Side-chain chemistry of a minibinder for a bacterial phosphoesterase

How does a small protein grip a surface that offers mostly small side chains? The site on this bacterial phosphoesterase includes helices rich in alanine and other aliphatic residues, bordered by loops that carry both positive and negative charges. A binder has to cover the nonpolar surface while compensating any polar groups it cuts off from water.

Target sequence: MRIAVISDTHDRLPGHVSAAIADADEIWHLGDVCMPSILDTLQVLGPKLRVVRGNCDECAAWPLTLDFELAGHRFHLEHIPSRVAPKGSDFFLHGHTHVPRDETIHGVRFLNPGCITRPNRGAPASYAWLRLKEKLAVEWELVRV

Starting binder, 63 residues: SRLRPVAEVSHGGISAYASERRDGDATIYMIIIYENGDDDFLLIRLRQDGDRLSVLEVEYVRR

This is the structural model for those sequences.
Amino acid sequence: MRIAVISDTHDRLPGHVSAAIADADEIWHLGDVCMPSILDTLQVLGPKLRVVRGNCDECAAWPLTLDFELAGHRFHLEHIPSRVAPKGSDFFLHGHTHVPRDETIHGVRFLNPGCITRPNRGAPASYAWLRLKEKLAVEWELVRV
Amino acid sequence: SRLRPVAEVSHGGISAYASERRDGDATIYMIIIYENGDDDFLLIRLRQDGDRLSVLEVEYVRR
Repeated sequence: MRIAVISDTHDRLPGHVSAAIADADEIWHLGDVCMPSILDTLQVLGPKLRVVRGNCDECAAWPLTLDFELAGHRFHLEHIPSRVAPKGSDFFLHGHTHVPRDETIHGVRFLNPGCITRPNRGAPASYAWLRLKEKLAVEWELVRV
Repeated sequence: SRLRPVAEVSHGGISAYASERRDGDATIYMIIIYENGDDDFLLIRLRQDGDRLSVLEVEYVRR
């Protein structure tokens, strides 16, 4: 299972990113969509879409957090990272900082795909692939935009 | 079934990305065409059933 993970699009989504992620099984947007039409664009591509609300998002229909199990792993999605993940989480996926992150703290893997449009100074513009494989294997691949 | 990439072509500042999936005995193609640096794209979905090819969708997608 291949999941395209994007965050912090801030009013644009480059056509080459849309093309690259179109064959994903799922697309996760970790917040700061800002322009709601970006989600309409993602929906047209076809993959299942999961979204959490970020700082600039005013759409009440988008949840602040998502918690679910997929392929034997417990995921927590939330735009602004906290220091402590919800009990039982295996992964905490977030955005907000505009900087890629992959670190394990107290048994929870914290992941940030970076920002596609406005990375913070010193970071590349990026998104990520999350691959959920057999025997609970997980791969995280950062892709520069 | 999910889409699988089958082609990527760039020429003259225009790029095309094609992918496919199986739908029973048929094949569904998705083709995305965009100008480099642009957010907008043209989406084409095709169905091939044996030697028959039909257009399912043609949509210009704007942000």

All structures here are predictions, and the effect of each mutation is inferred from computation rather than measured. Each variant is built on the best design so far, called the parent, and compared with it.

1. What does Y17F+M30Y do? It removes a hydroxyl from the binder's second strand and puts an aromatic ring on its third. The starting design has no reliable placement on the target, so the contacts of Tyr17 and Met30 are unknown. Result: The variant underperforms in silico and is dropped. Its own placement is also uncertain, leaving no contacts to explain the loss.

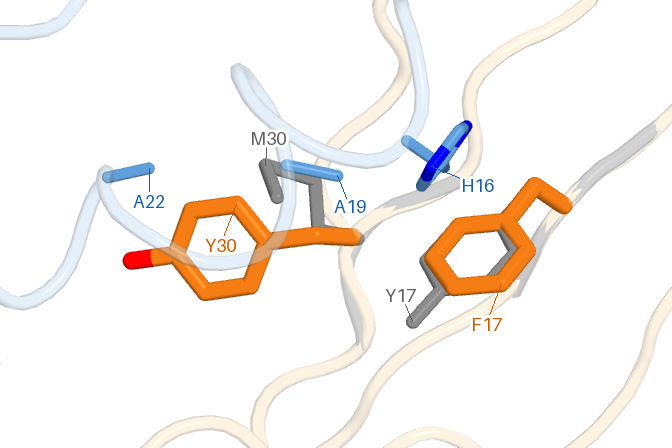
Y17F+M30Y near target His16, Ala19 and Ala22, with the parent laid onto the variant's pose, old side chains in gray, new ones in orange and target residues in blue. Dashes in these pictures mark polar contacts in a single prediction; the text counts only contacts that most of the models share.

2. How does L43G fare? It removes the side chain of binder Leu43, a fourth-strand residue with no assignable partner. Result: The mutation is predicted to destabilize the complex. Glycine generally suits strands poorly, but without a dependable binding mode this is only a possible cause.

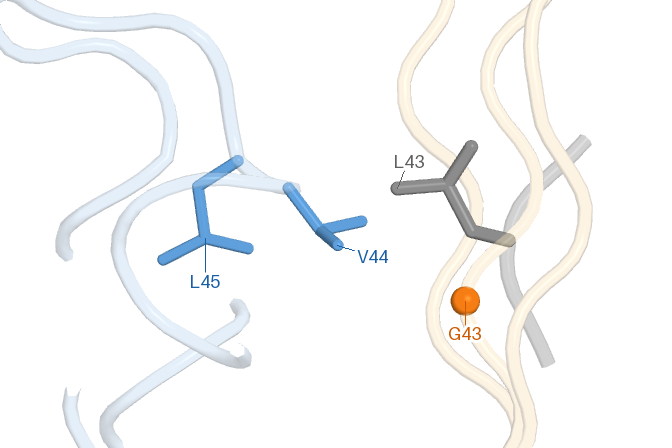
L43G beside target Val44 and Leu45.

3. What follows from the charge reversal R2E? Binder Arg2 lies in the N-terminal loop, its target contacts undefined. Result: The variant is expected to be a weaker binder. It cannot be positioned reliably either, so no particular charge pair can be blamed.

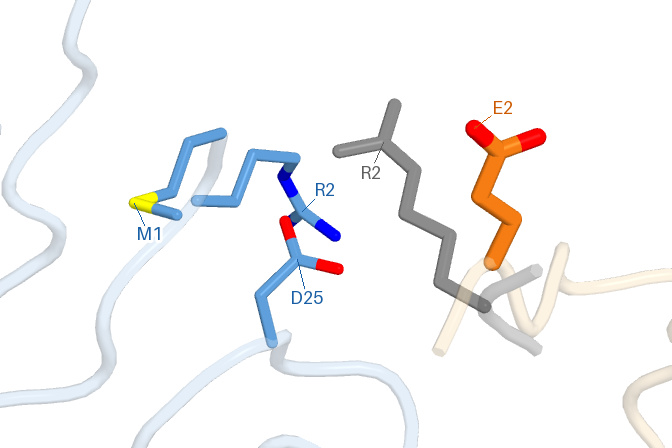
The binder's R2E with target Met1, Arg2 and Asp25.

4. What is the effect of D39V+F41L? Aliphatic side chains replace the binder's loop Asp39 and fourth-strand Phe41, whose partners are unknown in this parent. Result: The pair underperforms in silico. The binding geometry stays unresolved, and the loss of the charge cannot be separated from the loss of the ring.

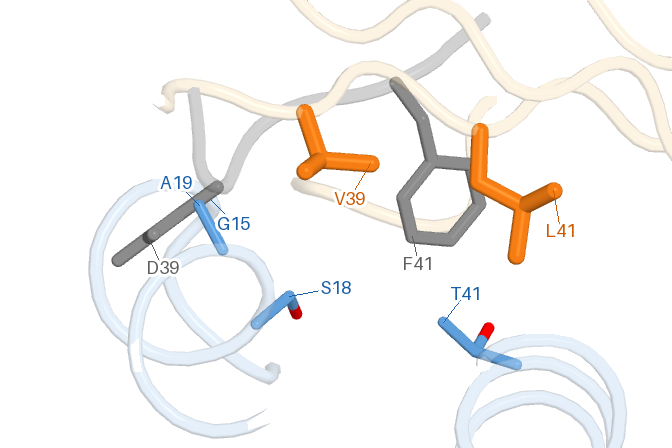
D39V+F41L near target Gly15, Ser18, Ala19 and Thr41, with the parent laid onto the variant's pose.

5. What about M30F+F41L? The binder gains a ring on its third strand and gives one up on its fourth, again at positions without defined contacts. Result: Weaker binding is expected, and the starting design remains the parent. The modelled complex is too uncertain to suggest why.

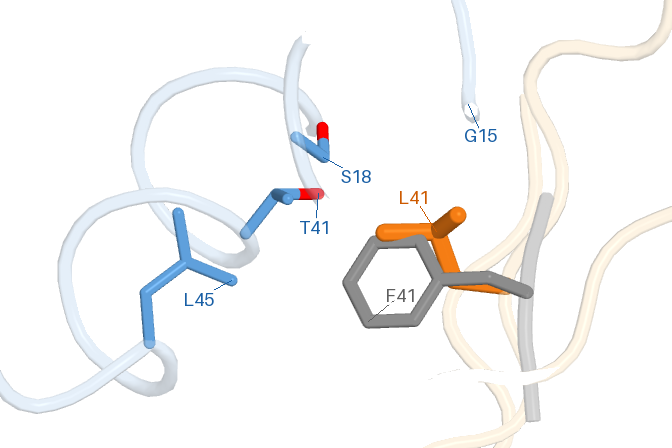
F41L with target Gly15, Ser18, Thr41 and Leu45.

6. How does Y17R compare? Binder Tyr17, on the second strand and without a known partner, becomes a long, positively charged residue. Result: The mutation is predicted to stabilize the complex, and this variant becomes the parent. The binder now takes a defined position, with Arg17 forming a salt bridge to target Asp23, hydrogen bonding to the backbone of Ala19 and lying against Ala19 and Ala20. Arginine probably suits this spot because its hydrocarbon stem can cover the alanines while its tip reaches the acid.

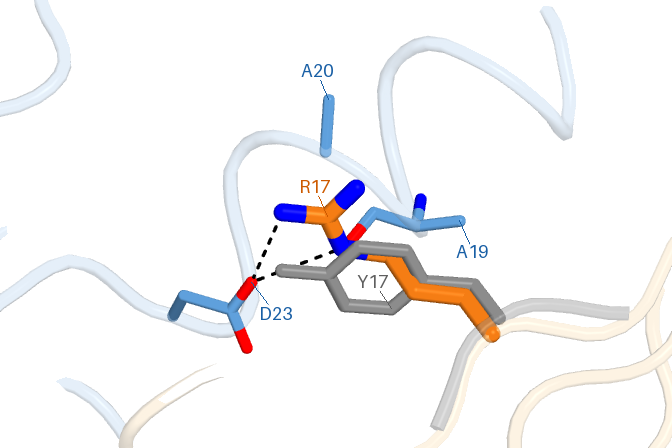
Y17R with target Ala19, Ala20 and Asp23.

7. What happens with L3W+P5V? Binder Leu3, in the N-terminal loop, grazes target Ala22 and Asp23, while Pro5, on the first strand, rests against Asp23. Result: The variant outperforms its parent in silico by a wide margin, and both mutations are carried forward. Trp3 now packs against Asp23, which Val5 only brushes. The broad indole may cover this edge of the site better, and valine may suit a strand better than proline, but neither effect is isolated.

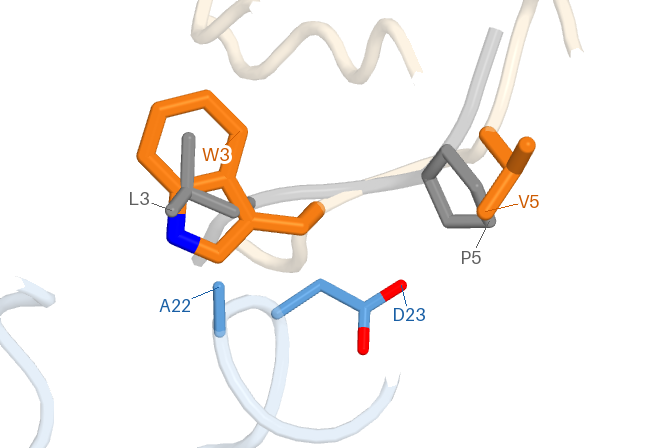
L3W+P5V beside target Ala22 and Asp23.

8. What does S19K change? Binder Ser19, on the second strand close to Arg17, makes only glancing contact with target Asp23. Result: The mutation is predicted to destabilize the complex greatly and is not kept. Lys19 packs against Asp23, forms a salt bridge with it and hydrogen bonds to the backbone of target Ala19, while Arg17 loses its own bond to that backbone. The lysine seems to compete for partners that the arginine already serves, so attractive new contacts need not add up to a gain.

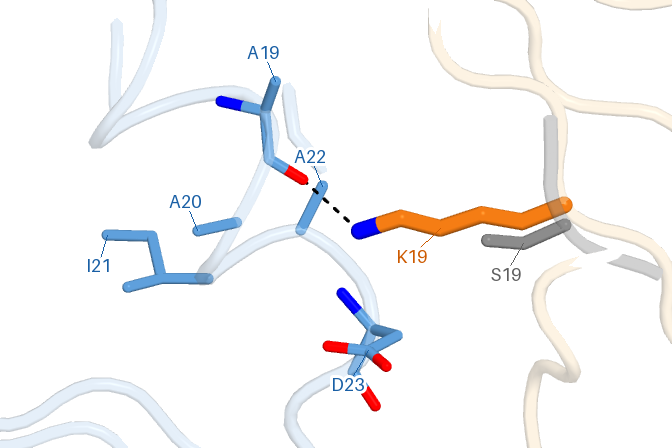
S19K along the target stretch from Ala19 to Asp23.

9. How does the design respond to M30V? Binder Met30 reaches from the third strand to pack against target Ala22. Result: A much weaker binder is expected, so methionine stays. Val30 has no consistent contact with the target, and new packing between binder Leu43 and target Leu45 does not compensate. Because alanine projects so little, the binder probably has to supply the reach, and valine is too short.

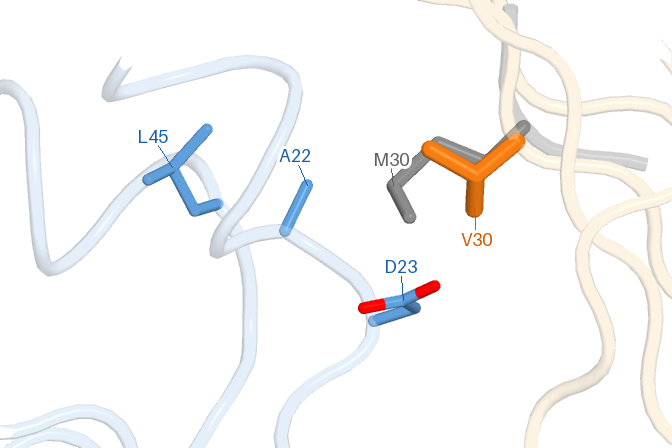
M30V with target Ala22, Asp23 and Leu45.

10. What comes of I14Y+R47E? Binder Ile14 is on the second strand and Arg47 on the fourth, and neither consistently touches the target. Result: The variant performs about as well as the parent in silico and is not adopted. Tyr14 and Glu47 also stay clear of the target, although binder Val61 gains contact with target Val44. Lying outside the interface likely lets these positions accept changes in size and charge.

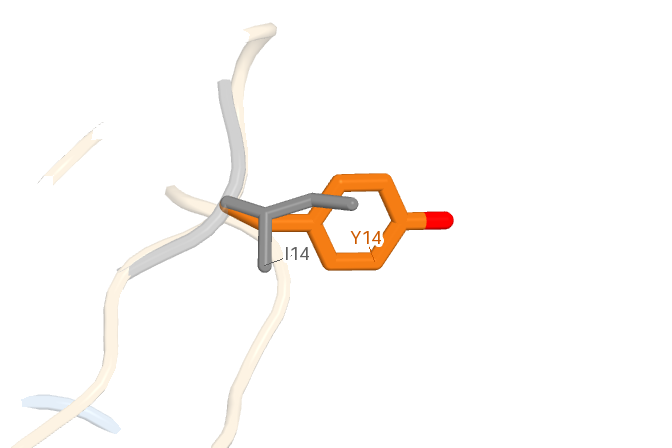
I14Y, with no target residue near enough to be drawn.

11. How does D38A+R63Q fare? Binder Asp38, in a loop, shares a backbone-to-backbone hydrogen bond with target Gly15. The binder's C-terminal Arg63 bonds to the backbone of target Asp11 and lies against Arg12 and Met35. Result: The pair is predicted to stabilize the complex and joins the parent. Ala38 keeps the bond to Gly15, which needs no side chain. Gln63 hydrogen bonds to the backbone of target Leu13, packs against Leu13, Met35 and Ile38, and bonds through its own backbone to Ser37. A neutral amide may settle here more easily than a positive charge next to target Arg12, though D38A could also contribute.

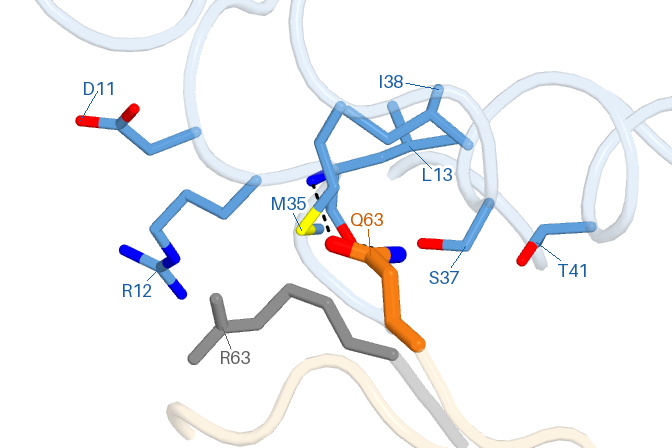
R63Q among target Asp11, Arg12, Leu13, Met35, Ser37 and Ile38.

12. What does W3F+Q63N do? It trims two binder side chains while keeping their chemical classes: Trp3, which covers target Asp23, and Gln63, which meets Leu13, Met35, Ser37 and Ile38. Result: In silico the variant underperforms, and the parent stands. Phe3 still packs against Asp23. Asn63 keeps the bond to the Leu13 backbone and adds one to target Thr41, but loses glutamine's packing and the bond to Ser37. That is a plausible cost, although the smaller ring at position 3 may share the responsibility.

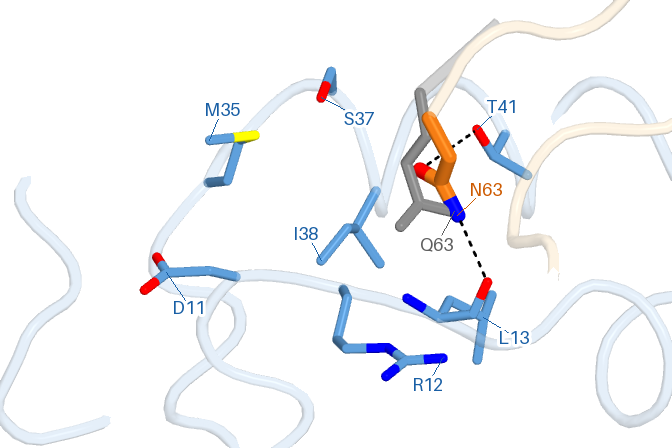
Q63N among target Leu13, Met35, Ser37, Ile38 and Thr41.

13. What is the effect of Y34R+F41W? Binder Tyr34, on the third strand, lies over target Gly15, His16 and Ala19, and Phe41, on the fourth, meets target Ser18, Thr41 and Leu45. Result: The variant is expected to be a far weaker binder and is set aside. It no longer has a reliable placement, so new contacts cannot be assigned. Arginine may be a poor substitute for a flat ring against this helix, or tryptophan may overfill the space that phenylalanine occupies.

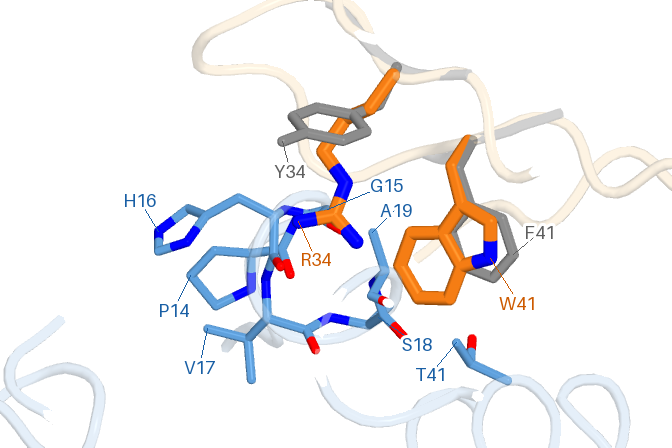
Y34R+F41W near target Gly15, His16, Ser18, Ala19 and Thr41, with the variant laid onto the parent's pose.

14. What about W3L+Y34K? Binder Trp3, against target Asp23, returns to leucine, and Tyr34, over target Gly15, His16 and Ala19, becomes lysine. Result: These mutations are predicted to destabilize the complex severely and are discarded. The binding mode again becomes uncertain. Leu3 is compatible with a defined placement in variant 6, so suspicion falls on exchanging Tyr34 for a flexible cation, though that change is not tested alone.

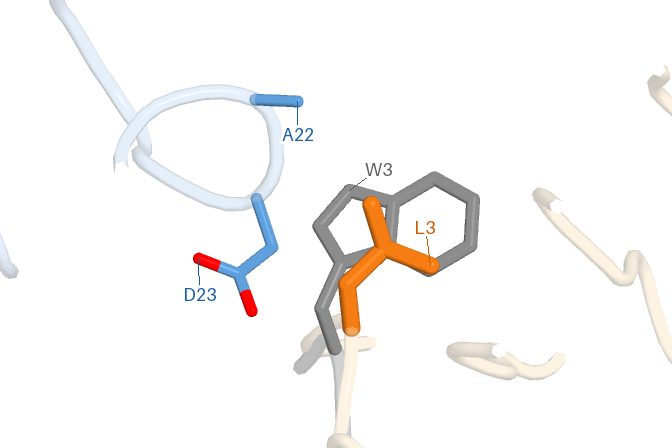
W3L near target Ala22 and Asp23, with the variant laid onto the parent's pose.

15. How does M30N+A38M compare? Binder Met30 packs against target Ala22, and binder Ala38 holds the backbone hydrogen bond to target Gly15. Result: The combination underperforms in silico, leaving the parent in place. Met38 preserves the backbone bond without adding a contact, while Asn30 only skims target Ala22 and Leu45. Reduced nonpolar packing at position 30 looks the likelier cause, but this pair alone cannot establish it.

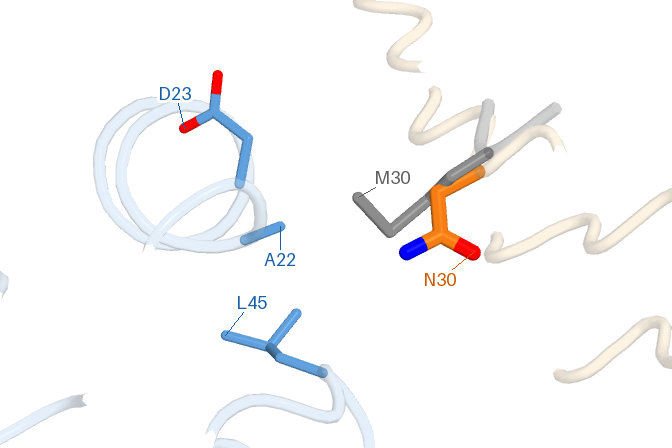
M30N, from the double mutant, with target Ala22, Asp23 and Leu45.

16. What happens with R17L? Binder Arg17 covers target Ala19 and Ala20, bonds to the Ala19 backbone and pairs with Asp23. Result: The variant is expected to be a weaker binder, and arginine is retained. Leu17 makes only marginal contact with Ala19 and can form neither the hydrogen bond nor the salt bridge. Even beside alanines, nonpolar character apparently cannot replace arginine's length and charged tip.

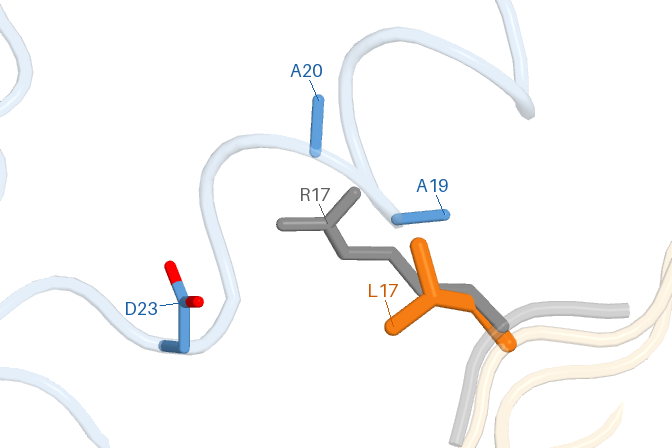
R17L with target Ala19, Ala20 and Asp23.

17. What does M30N do by itself? A shorter, polar amide replaces the binder methionine that rests on target Ala22. Result: The mutation is predicted to destabilize the complex and is not kept. Asn30 again only grazes target Ala22 and Leu45, so this change incurs a loss without A38M. Together with M30V, it suggests that the position favors a long, nonpolar side chain.

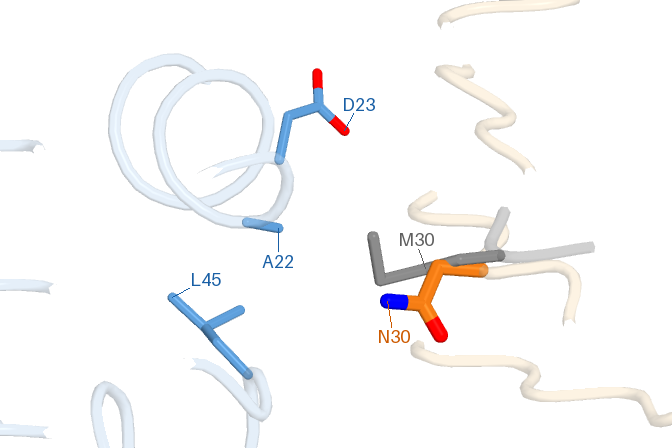
M30N alone, with target Ala22, Asp23 and Leu45.

The best design of the series is variant 11, which carries L3W+P5V+Y17R+D38A+R63Q. It far outperforms the starting design in silico, and its interface is predicted with confidence.

Final binder: SRWRVVAEVSHGGISARASERRDGDATIYMIIIYENGADDFLLIRLRQDGDRLSVLEVEYVRQ

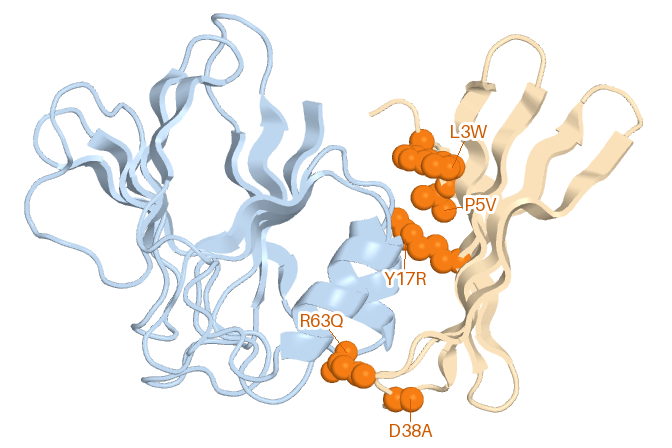
The whole final complex, with the target in pale blue, the binder in pale orange and side chains that differ from the start as orange spheres.

What does this target want from a binder? The predictions favor a sheet that lays nonpolar and aromatic side chains across the target's helices. Binder Met30 reaches target Ala22, Ile32 covers Ala19, Tyr34 lies over Gly15, His16 and Ala19, and Phe41 spans Ser18, Thr41 and Leu45. Alongside them, binder Leu43 and Glu59 meet target Val44, Val61 meets Thr41, and Arg45 hydrogen bonds to the backbone of Val44 and Leu45.

At the rim, the predictions favor arginine at binder position 17 to pair with target Asp23, tryptophan at 3 together with valine at 5, and glutamine at 63 together with alanine at 38. Binder Asp39 adds a salt bridge to target Arg12, while position 38 bonds to Gly15 through its backbone. Single mutations give the clearest support to Arg17 and Met30, whereas most other preferences rest on paired changes or modelled contacts alone.

The predictions argue against short side chains at binder position 30, leucine at 17, glycine at 43 and a lysine at 19 that may compete with Arg17. With less certainty about the individual cause, they also disfavor shortening Gln63, shrinking Trp3, replacing Phe41 or trading the ring of Tyr34 for a positive charge.